# Fitting a minibinder to a Roadblock/LAMTOR2 domain

A binder for this site has to cover nonpolar surface while accommodating the charged groups around it. The target, a Roadblock/LAMTOR2 domain-containing protein from Chloroflexota, presents an alanine-rich helix bordered by glutamate and arginine, next to a loop carrying both a phenylalanine and a glutamate.

Target sequence: MPEYRVQVLEDILRRLHKSVDGLHGTVVVSIEGFVVAAYSGEGRSRTSNPVDSPQIAAMAAAIIALGERVLGRLARGEIDRILLDGTEGGIIVVPAGPEAAVATMVNKEAKLGLVMHELRRSSREVYKVLVRTAQEEKVR

Starting minibinder, 80 residues: SEYNPPNMSPEENEEYHRRNRLVKELIKKAKEEVKKHGGDKEKAIDLYYAWKVYIVANPGLSIEELRKVYEKFLKKLEKI

Structure prediction before any mutation:
């Protein structure tokens, strides 16, 4: 049986990019810092996507780990979202279950409220795929 | 199926996946060591997160380096 998880996840990310303007690239990352899936837009090479490299996934996982520690130490619960708002755009990270997250690069013209709304919808879809495919692997 | 970064030789790809399996294993082992730690729980958790942040942020660490850094983490944990 061909395993289709990467393709299904890429389709979710592609739909996210079509639903809102201003996204430069999006990656599904594991909490261990691994790229699970990535999308940079139609016609673009994965090597030209700044969020497509192992380094970007590693940085997202590190930020998540630090955020978990800060919130835990300060009794502020679990990560709901992370926004790094830079002068030339930003990076938004939302959890996709306890083992993964979705991180997207936004340009400075992006409507962050709309991006956040669509990113949360997409992260819920990603989580469902991760749960479904993990169960299929265990049945093996 | 696992994600394969572009522009890797077969040898680089195999090392990438070997490294990733080790990282996953070490994080699991570190969590277990912190759970059974009998000393200062908050300091043990702080140490775990400092170690985890370091290894996940540095994908260029070799397997040998990952094992050495893990042993260093264990030695520091013993002192807490």
């Amino acid at each position: 049986m061909p395993e289709y998880r990467v393709q299904v996840l890429e389709d979710i990310l592609r739909r996210l990019h079509k639903s809102v303007d201003g996204l430069h690239g999006t990656v599904v990352v594991s909490i261990e810092g691994f790229v699970v899936a990535a999308y940079s837009g139609e016609g673009r090479s994965r090597t030209s996507n700044p969020v497509d490299s192992p380094q970007i996934a590693a940085m997202a996982a590190a930020i998540i780990a630090l955020g978990e520690r800060v919130l835990g130490r300060l009794a502020r619960g679990e990560i709901d979202r992370i926004l790094l708002d830079g002068t030339e755009g930003g990076i938004i990270v939302v959890p996709a279950g306890p083992e993964a997250a979705v991180a997207t690069m936004v340009n400075k013209e992006a409507k962050l409220g709309l991006v956040m709304h669509e990113l949360r919808r997409s992260s819920r879809e990603v989580y469902k795929v991760l749960v479904r495919t993990a169960q299929e692997e265990k049945v093996r | 199926s696992e994600y394969n970064p572009p522009n890797m030789s077969p040898e680089e790809n195999e090392e990438y996946h070997r490294r990733n399996r080790l990282v996953k294993e070490l994080i699991k082992k570190a969590k277990e060591e912190v759970k059974k730690h009998g000393g200062d729980k908050e300091k043990a958790i702080d140490l775990y997160y400092a170690w985890k942040v370091y290894i996940v942020a540095n994908p260029g660490l070799s397997i040998e380096e990952l094992r050495k850094v893990y042993e260093k983490f264990l030695k520091k944990l013993e002192k807490i």

All structures and changes in binding described here come from computation, not experiment.

Initially, the binder's N-terminal loop lies against target V35 to A37, R46, D52 and P54. Its first helix meets target E32 and F34, and its second follows the target helix from A61 to R73. Each step modifies the parent sequence, meaning the best design up to that point.

## 1. I27E

With I27E, the modelled interface deteriorates. Binder I27, in the first helix, rests against target E32, whereas the glutamate variant cannot be placed reliably. Repulsion between neighbouring carboxylates is a plausible cause, and the parent sequence keeps isoleucine.

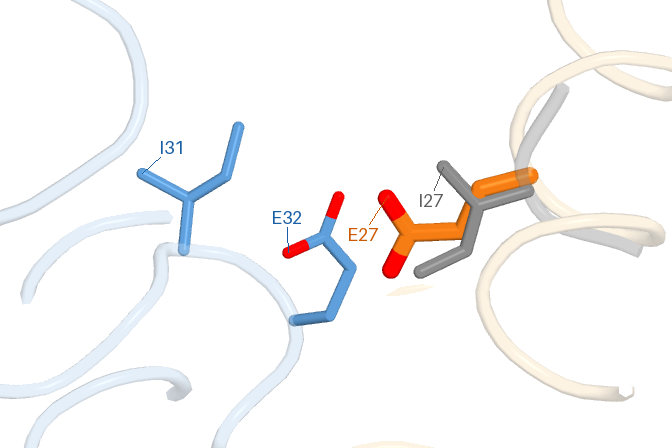
I27E near target I31 and E32, with the old side chain in gray, the new one in orange and target residues in blue. Here and below, any dashes link polar atoms that lie close in one sampled model; some don't hold up in repeat predictions, and the text doesn't count them.

## 2. Y49K

Y49K leaves predicted affinity about the same. In the binder's second helix, Y49 lies against target A65, E68 and R69 and hydrogen bonds to E68. Lysine could conceivably pair with that glutamate, but the variant's placement is too uncertain to tell. The replacement is not adopted.

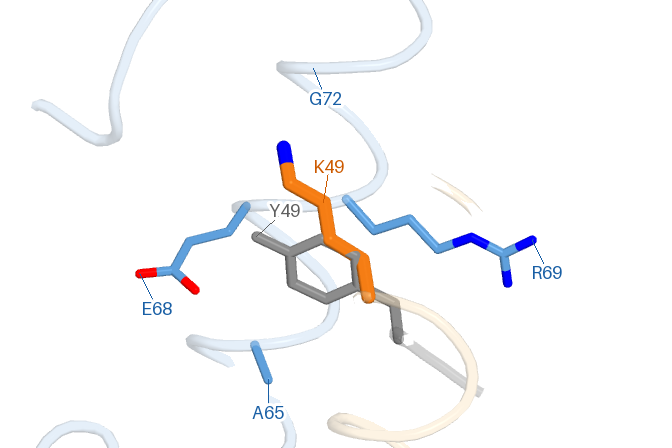
Y49K beside target A65, E68, R69 and G72.

## 3. P5F

The P5F variant is predicted to bind more tightly. Proline in the binder's N-terminal loop reaches only target P54, while phenylalanine also covers V35, D52 and S53. Elsewhere, binder Y16 gains a hydrogen bond to the backbone of target V35. The larger ring probably fills space that proline leaves open. P5F enters the parent sequence.

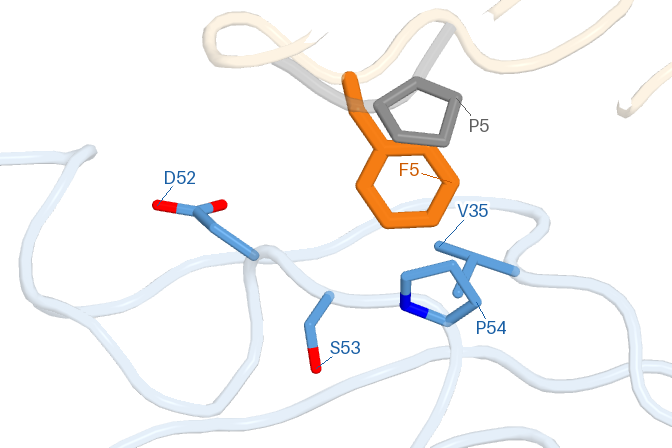
P5F with target V35, D52, S53 and P54.

## 4. A57V

A57V comes out far behind in the prediction and is dropped. Binder A57, in the second helix, only grazes target A58 and A62, and with valine no dependable arrangement emerges. The helices may approach too closely here for a larger side chain, so light contact need not mean spare room.

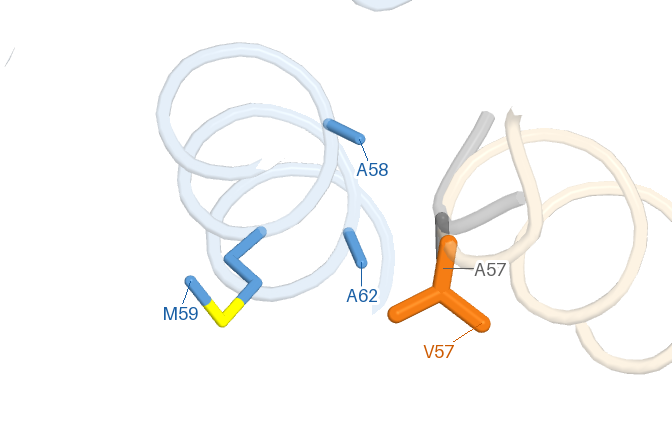
A57V next to target A58, M59 and A62.

## 5. N20E

Predicted affinity increases with N20E, which is carried forward. Both side chains lie against target F34 from the binder's first helix. Binder Y16 now meets that ring too, while binder K24 loses touch with it. The benefit may come from this rearrangement, or from glutamate's greater tendency to form a helix.

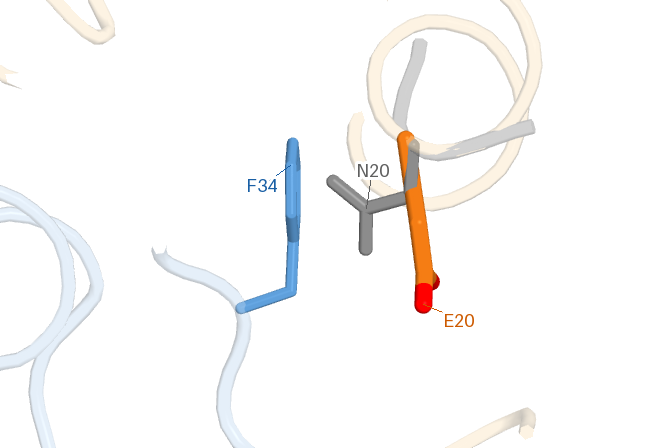
N20E beside target F34.

## 6. Y16F/K52M/A57Y

Together, Y16F/K52M/A57Y make the design much less likely to bind, by the model. Binder F16 still meets target F34 and P54 but lacks the hydroxyl that bonds to the V35 backbone. Binder M52 stays against target A65, and binder Y57 only brushes target M59 and A62.

Nearby, binder V56 shifts from target A62 to A58, binder V53 loses target A65, and binder F5 loses target D52. The missing hydrogen bond and the bulk at binder position 57 are both suspects, but this step cannot separate them. All three replacements are discarded.

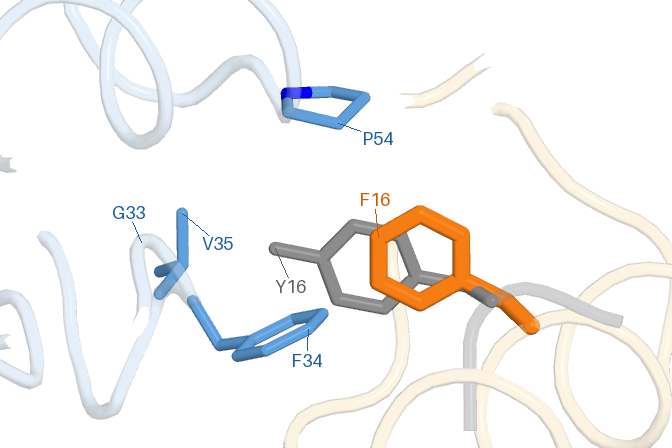
Y16F with target G33, F34, V35 and P54.

## 7. E20R

Under E20R, predicted affinity decreases sharply, so glutamate stays. Arginine retains the contact with target F34, and binder S1 even picks up target P2, so the contacts do not explain the loss. One possibility is that another positive charge sits poorly beside binder R19 and K24.

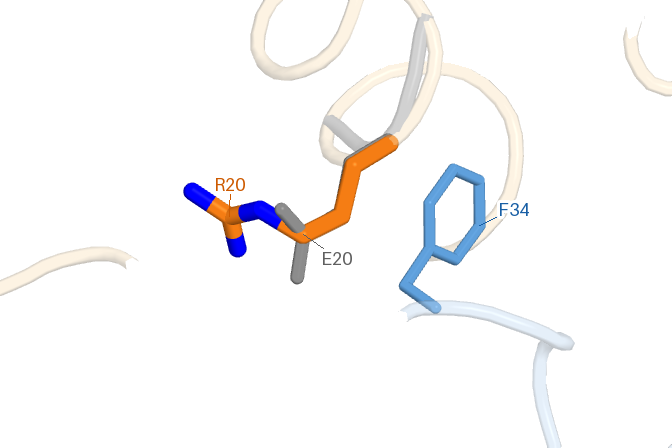
E20R next to target F34.

## 8. K72E

K72E comes out roughly level in the prediction. Neither lysine nor glutamate at this position in the binder's third helix makes lasting contact with the target, which probably explains why reversing the charge matters so little. The parent sequence is unchanged.

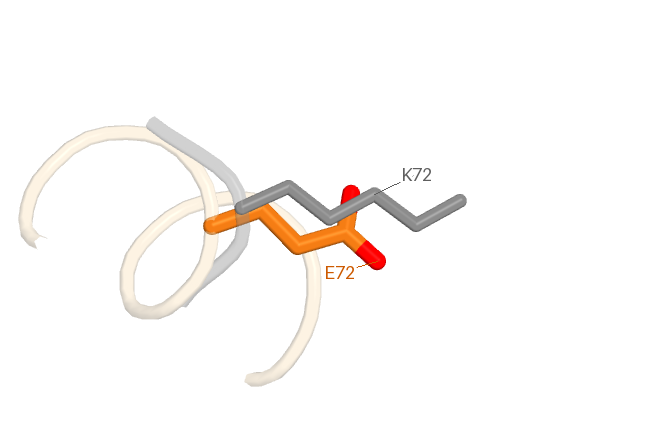
K72E, with no target residue close enough to be drawn.

## 9. Y3R/R19N/Y49F

The combination Y3R/R19N/Y49F is predicted to bind far more weakly and is set aside. In the parent sequence, binder Y3 sits among target V6, V35, V36, A37 and D52, hydrogen bonding to R46 and D52. Binder R19 skims target F34, and binder Y49 hydrogen bonds to target E68.

The model cannot position this variant with confidence. Arginine at binder position 3 might be repelled by target R46, and phenylalanine at 49 lacks the bonding hydroxyl, but no single replacement can be blamed.

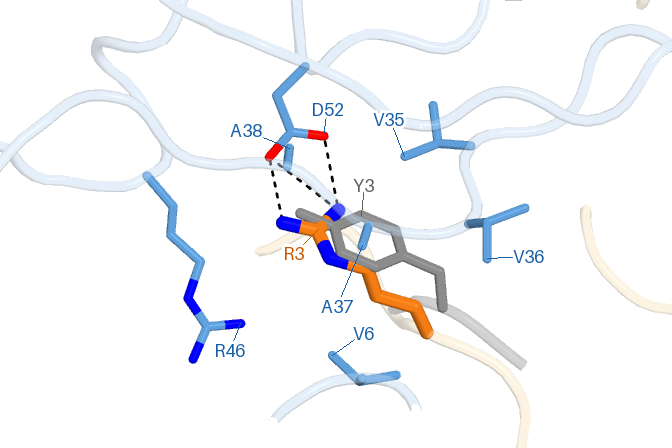
Y3R among target V6, V35 to A38, R46 and D52.

## 10. Y3L

On its own, Y3L comes out behind in the prediction. Leucine keeps target V6 and V35 but gives up V36, A37 and the hydrogen bonds to R46 and D52. Binder F5 also loses target D52 and S53. Tyrosine, which is retained, appears to hold the loop in place through both its reach and its polar tip.

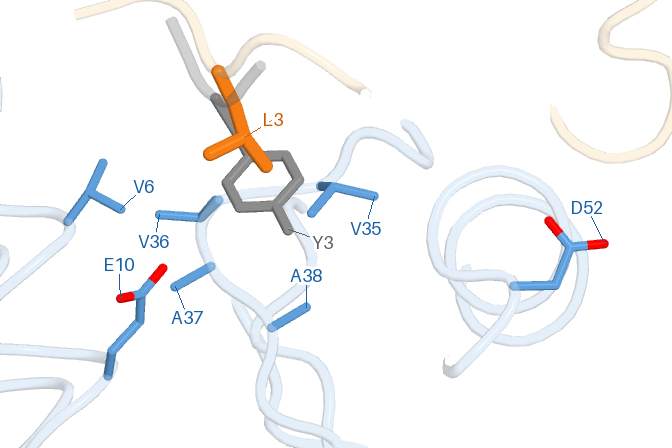
Y3L with target V6, E10, V35 to A38 and D52.

## 11. E20V

The modelled interface deteriorates greatly with E20V. Valine touches target F34 just as glutamate does, so again the contacts offer no explanation. Asparagine, arginine and valine all trail glutamate at binder position 20, suggesting that its negative charge matters, perhaps by stabilizing the binder's own helix. Glutamate remains.

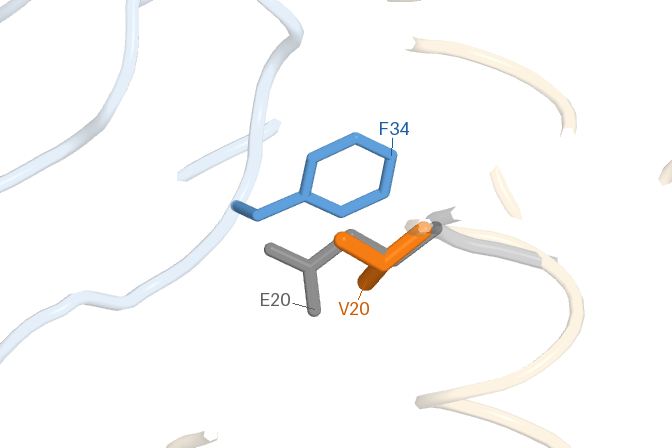
E20V against target F34.

## 12. Y16A

Y16A causes a large decrease in predicted affinity and is not kept. From the binder's first helix, tyrosine spans target F34 and P54 and hydrogen bonds to the V35 backbone; alanine maintains none of this. Binder K24 returns to target F34, while binder V53 loses target A65. The tyrosine seems to be an anchor, combining nonpolar coverage with a directional bond.

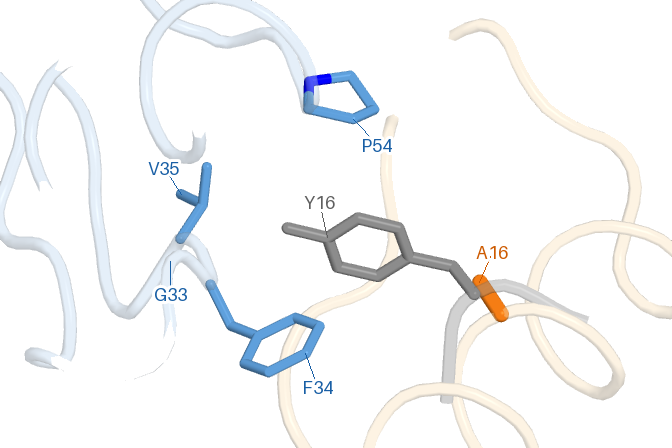
Y16A near target G33, F34, V35 and P54.

## 13. R19L

By the model, the R19L variant is less likely to bind. Leucine settles against target F34, which binder R19 hardly reaches, so the added contact does not account for the result. Arginine's charge or flexibility may be worth more than the extra packing. The parent sequence stands.

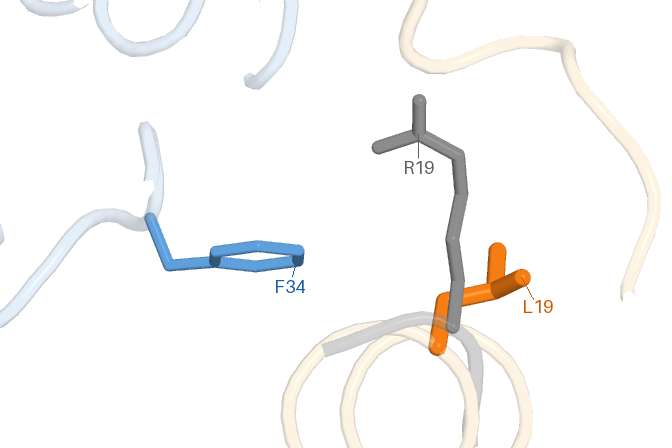
R19L beside target F34.

## 14. V56L

With V56L, the modelled interface improves. Like valine, leucine in the binder's second helix contacts target E32, A61 and A62, and elsewhere binder N7 now touches target T47. The longer side chain may cover the shallow alanine surface more fully, and leucine generally suits a helix better. V56L joins the parent sequence.

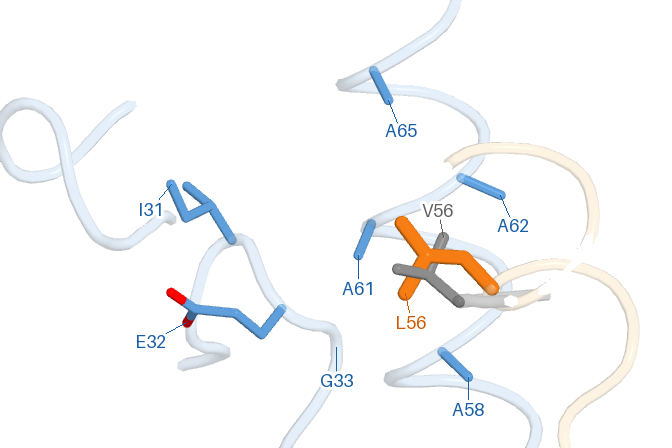
V56L with target I31 to G33, A58, A61, A62 and A65.

## 15. R19M/L47A/K68E

R19M/L47A/K68E comes out ahead in the prediction, and all three replacements are kept. Binder M19 lies against target F34, where arginine makes only glancing contact. Binder positions 47 and 68, in the second and third helices, have no persistent target contact before or after.

Flexible methionine may fit the ring better than branched leucine does in step 13. However, the other replacements could act through the binder's fold or charge, so the gain belongs to the group.

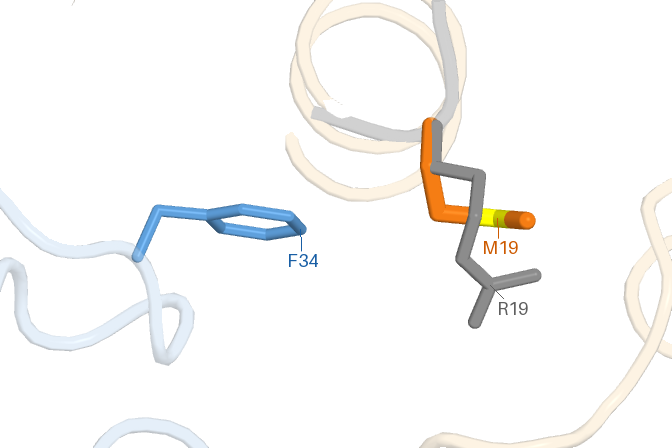
R19M next to target F34.

## 16. K24R

The K24R variant is predicted to bind much more weakly. Binder K24, in the first helix, rests against target E32, and arginine keeps that contact while adding a salt bridge. The contacts leave the loss unexplained, a reminder that a new ion pair does not guarantee a better prediction. Lysine stays.

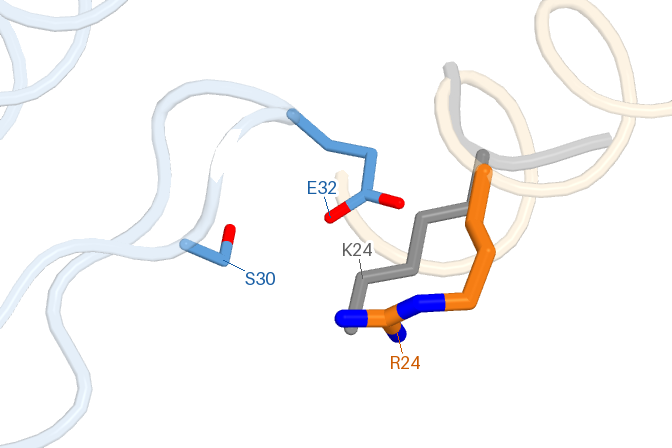
K24R with target S30 and E32.

## The resulting design

The best design overall is the one from step 15, carrying P5F/R19M/N20E/L47A/V56L/K68E. It comes out far ahead of the starting minibinder in the prediction, and its interface is modelled with confidence.

Final sequence: SEYNFPNMSPEENEEYHRMERLVKELIKKAKEEVKKHGGDKEKAIDAYYAWKVYILANPGLSIEELREVYEKFLKKLEKI

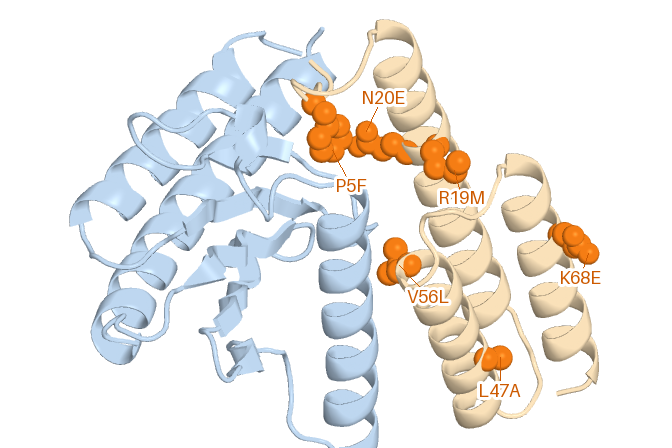
The whole final complex, with the target in pale blue, the binder in pale orange and side chains that differ from the start as orange spheres.

## What this target wants from a binder

The predictions favor aromatic side chains around target V35 and P54. These are tyrosine at binder position 3, bonding to target D52, phenylalanine at 5, and tyrosine at 16, bonding to the target V35 backbone. Around target F34, they favor glutamate at binder position 20, while methionine at 19 is supported only as part of a group. Beside target E32, binder K24 and I27 are preferred to the alternatives tried.

Along the target helix, the model favors leucine at binder position 56 and a small residue, alanine, at 57. Binder V53 covers target A65 and L66, binder E42 pairs with target R69, and binder D46 with target R69 and R73, although these positions are untested. Binder Y49 bonds to target E68, but the need for tyrosine there is unsettled.

The predictions argue against shrinking binder Y3 or Y16, enlarging A57, placing an acid at 27, exchanging E20 for arginine or valine, or using leucine at 19 or arginine at 24.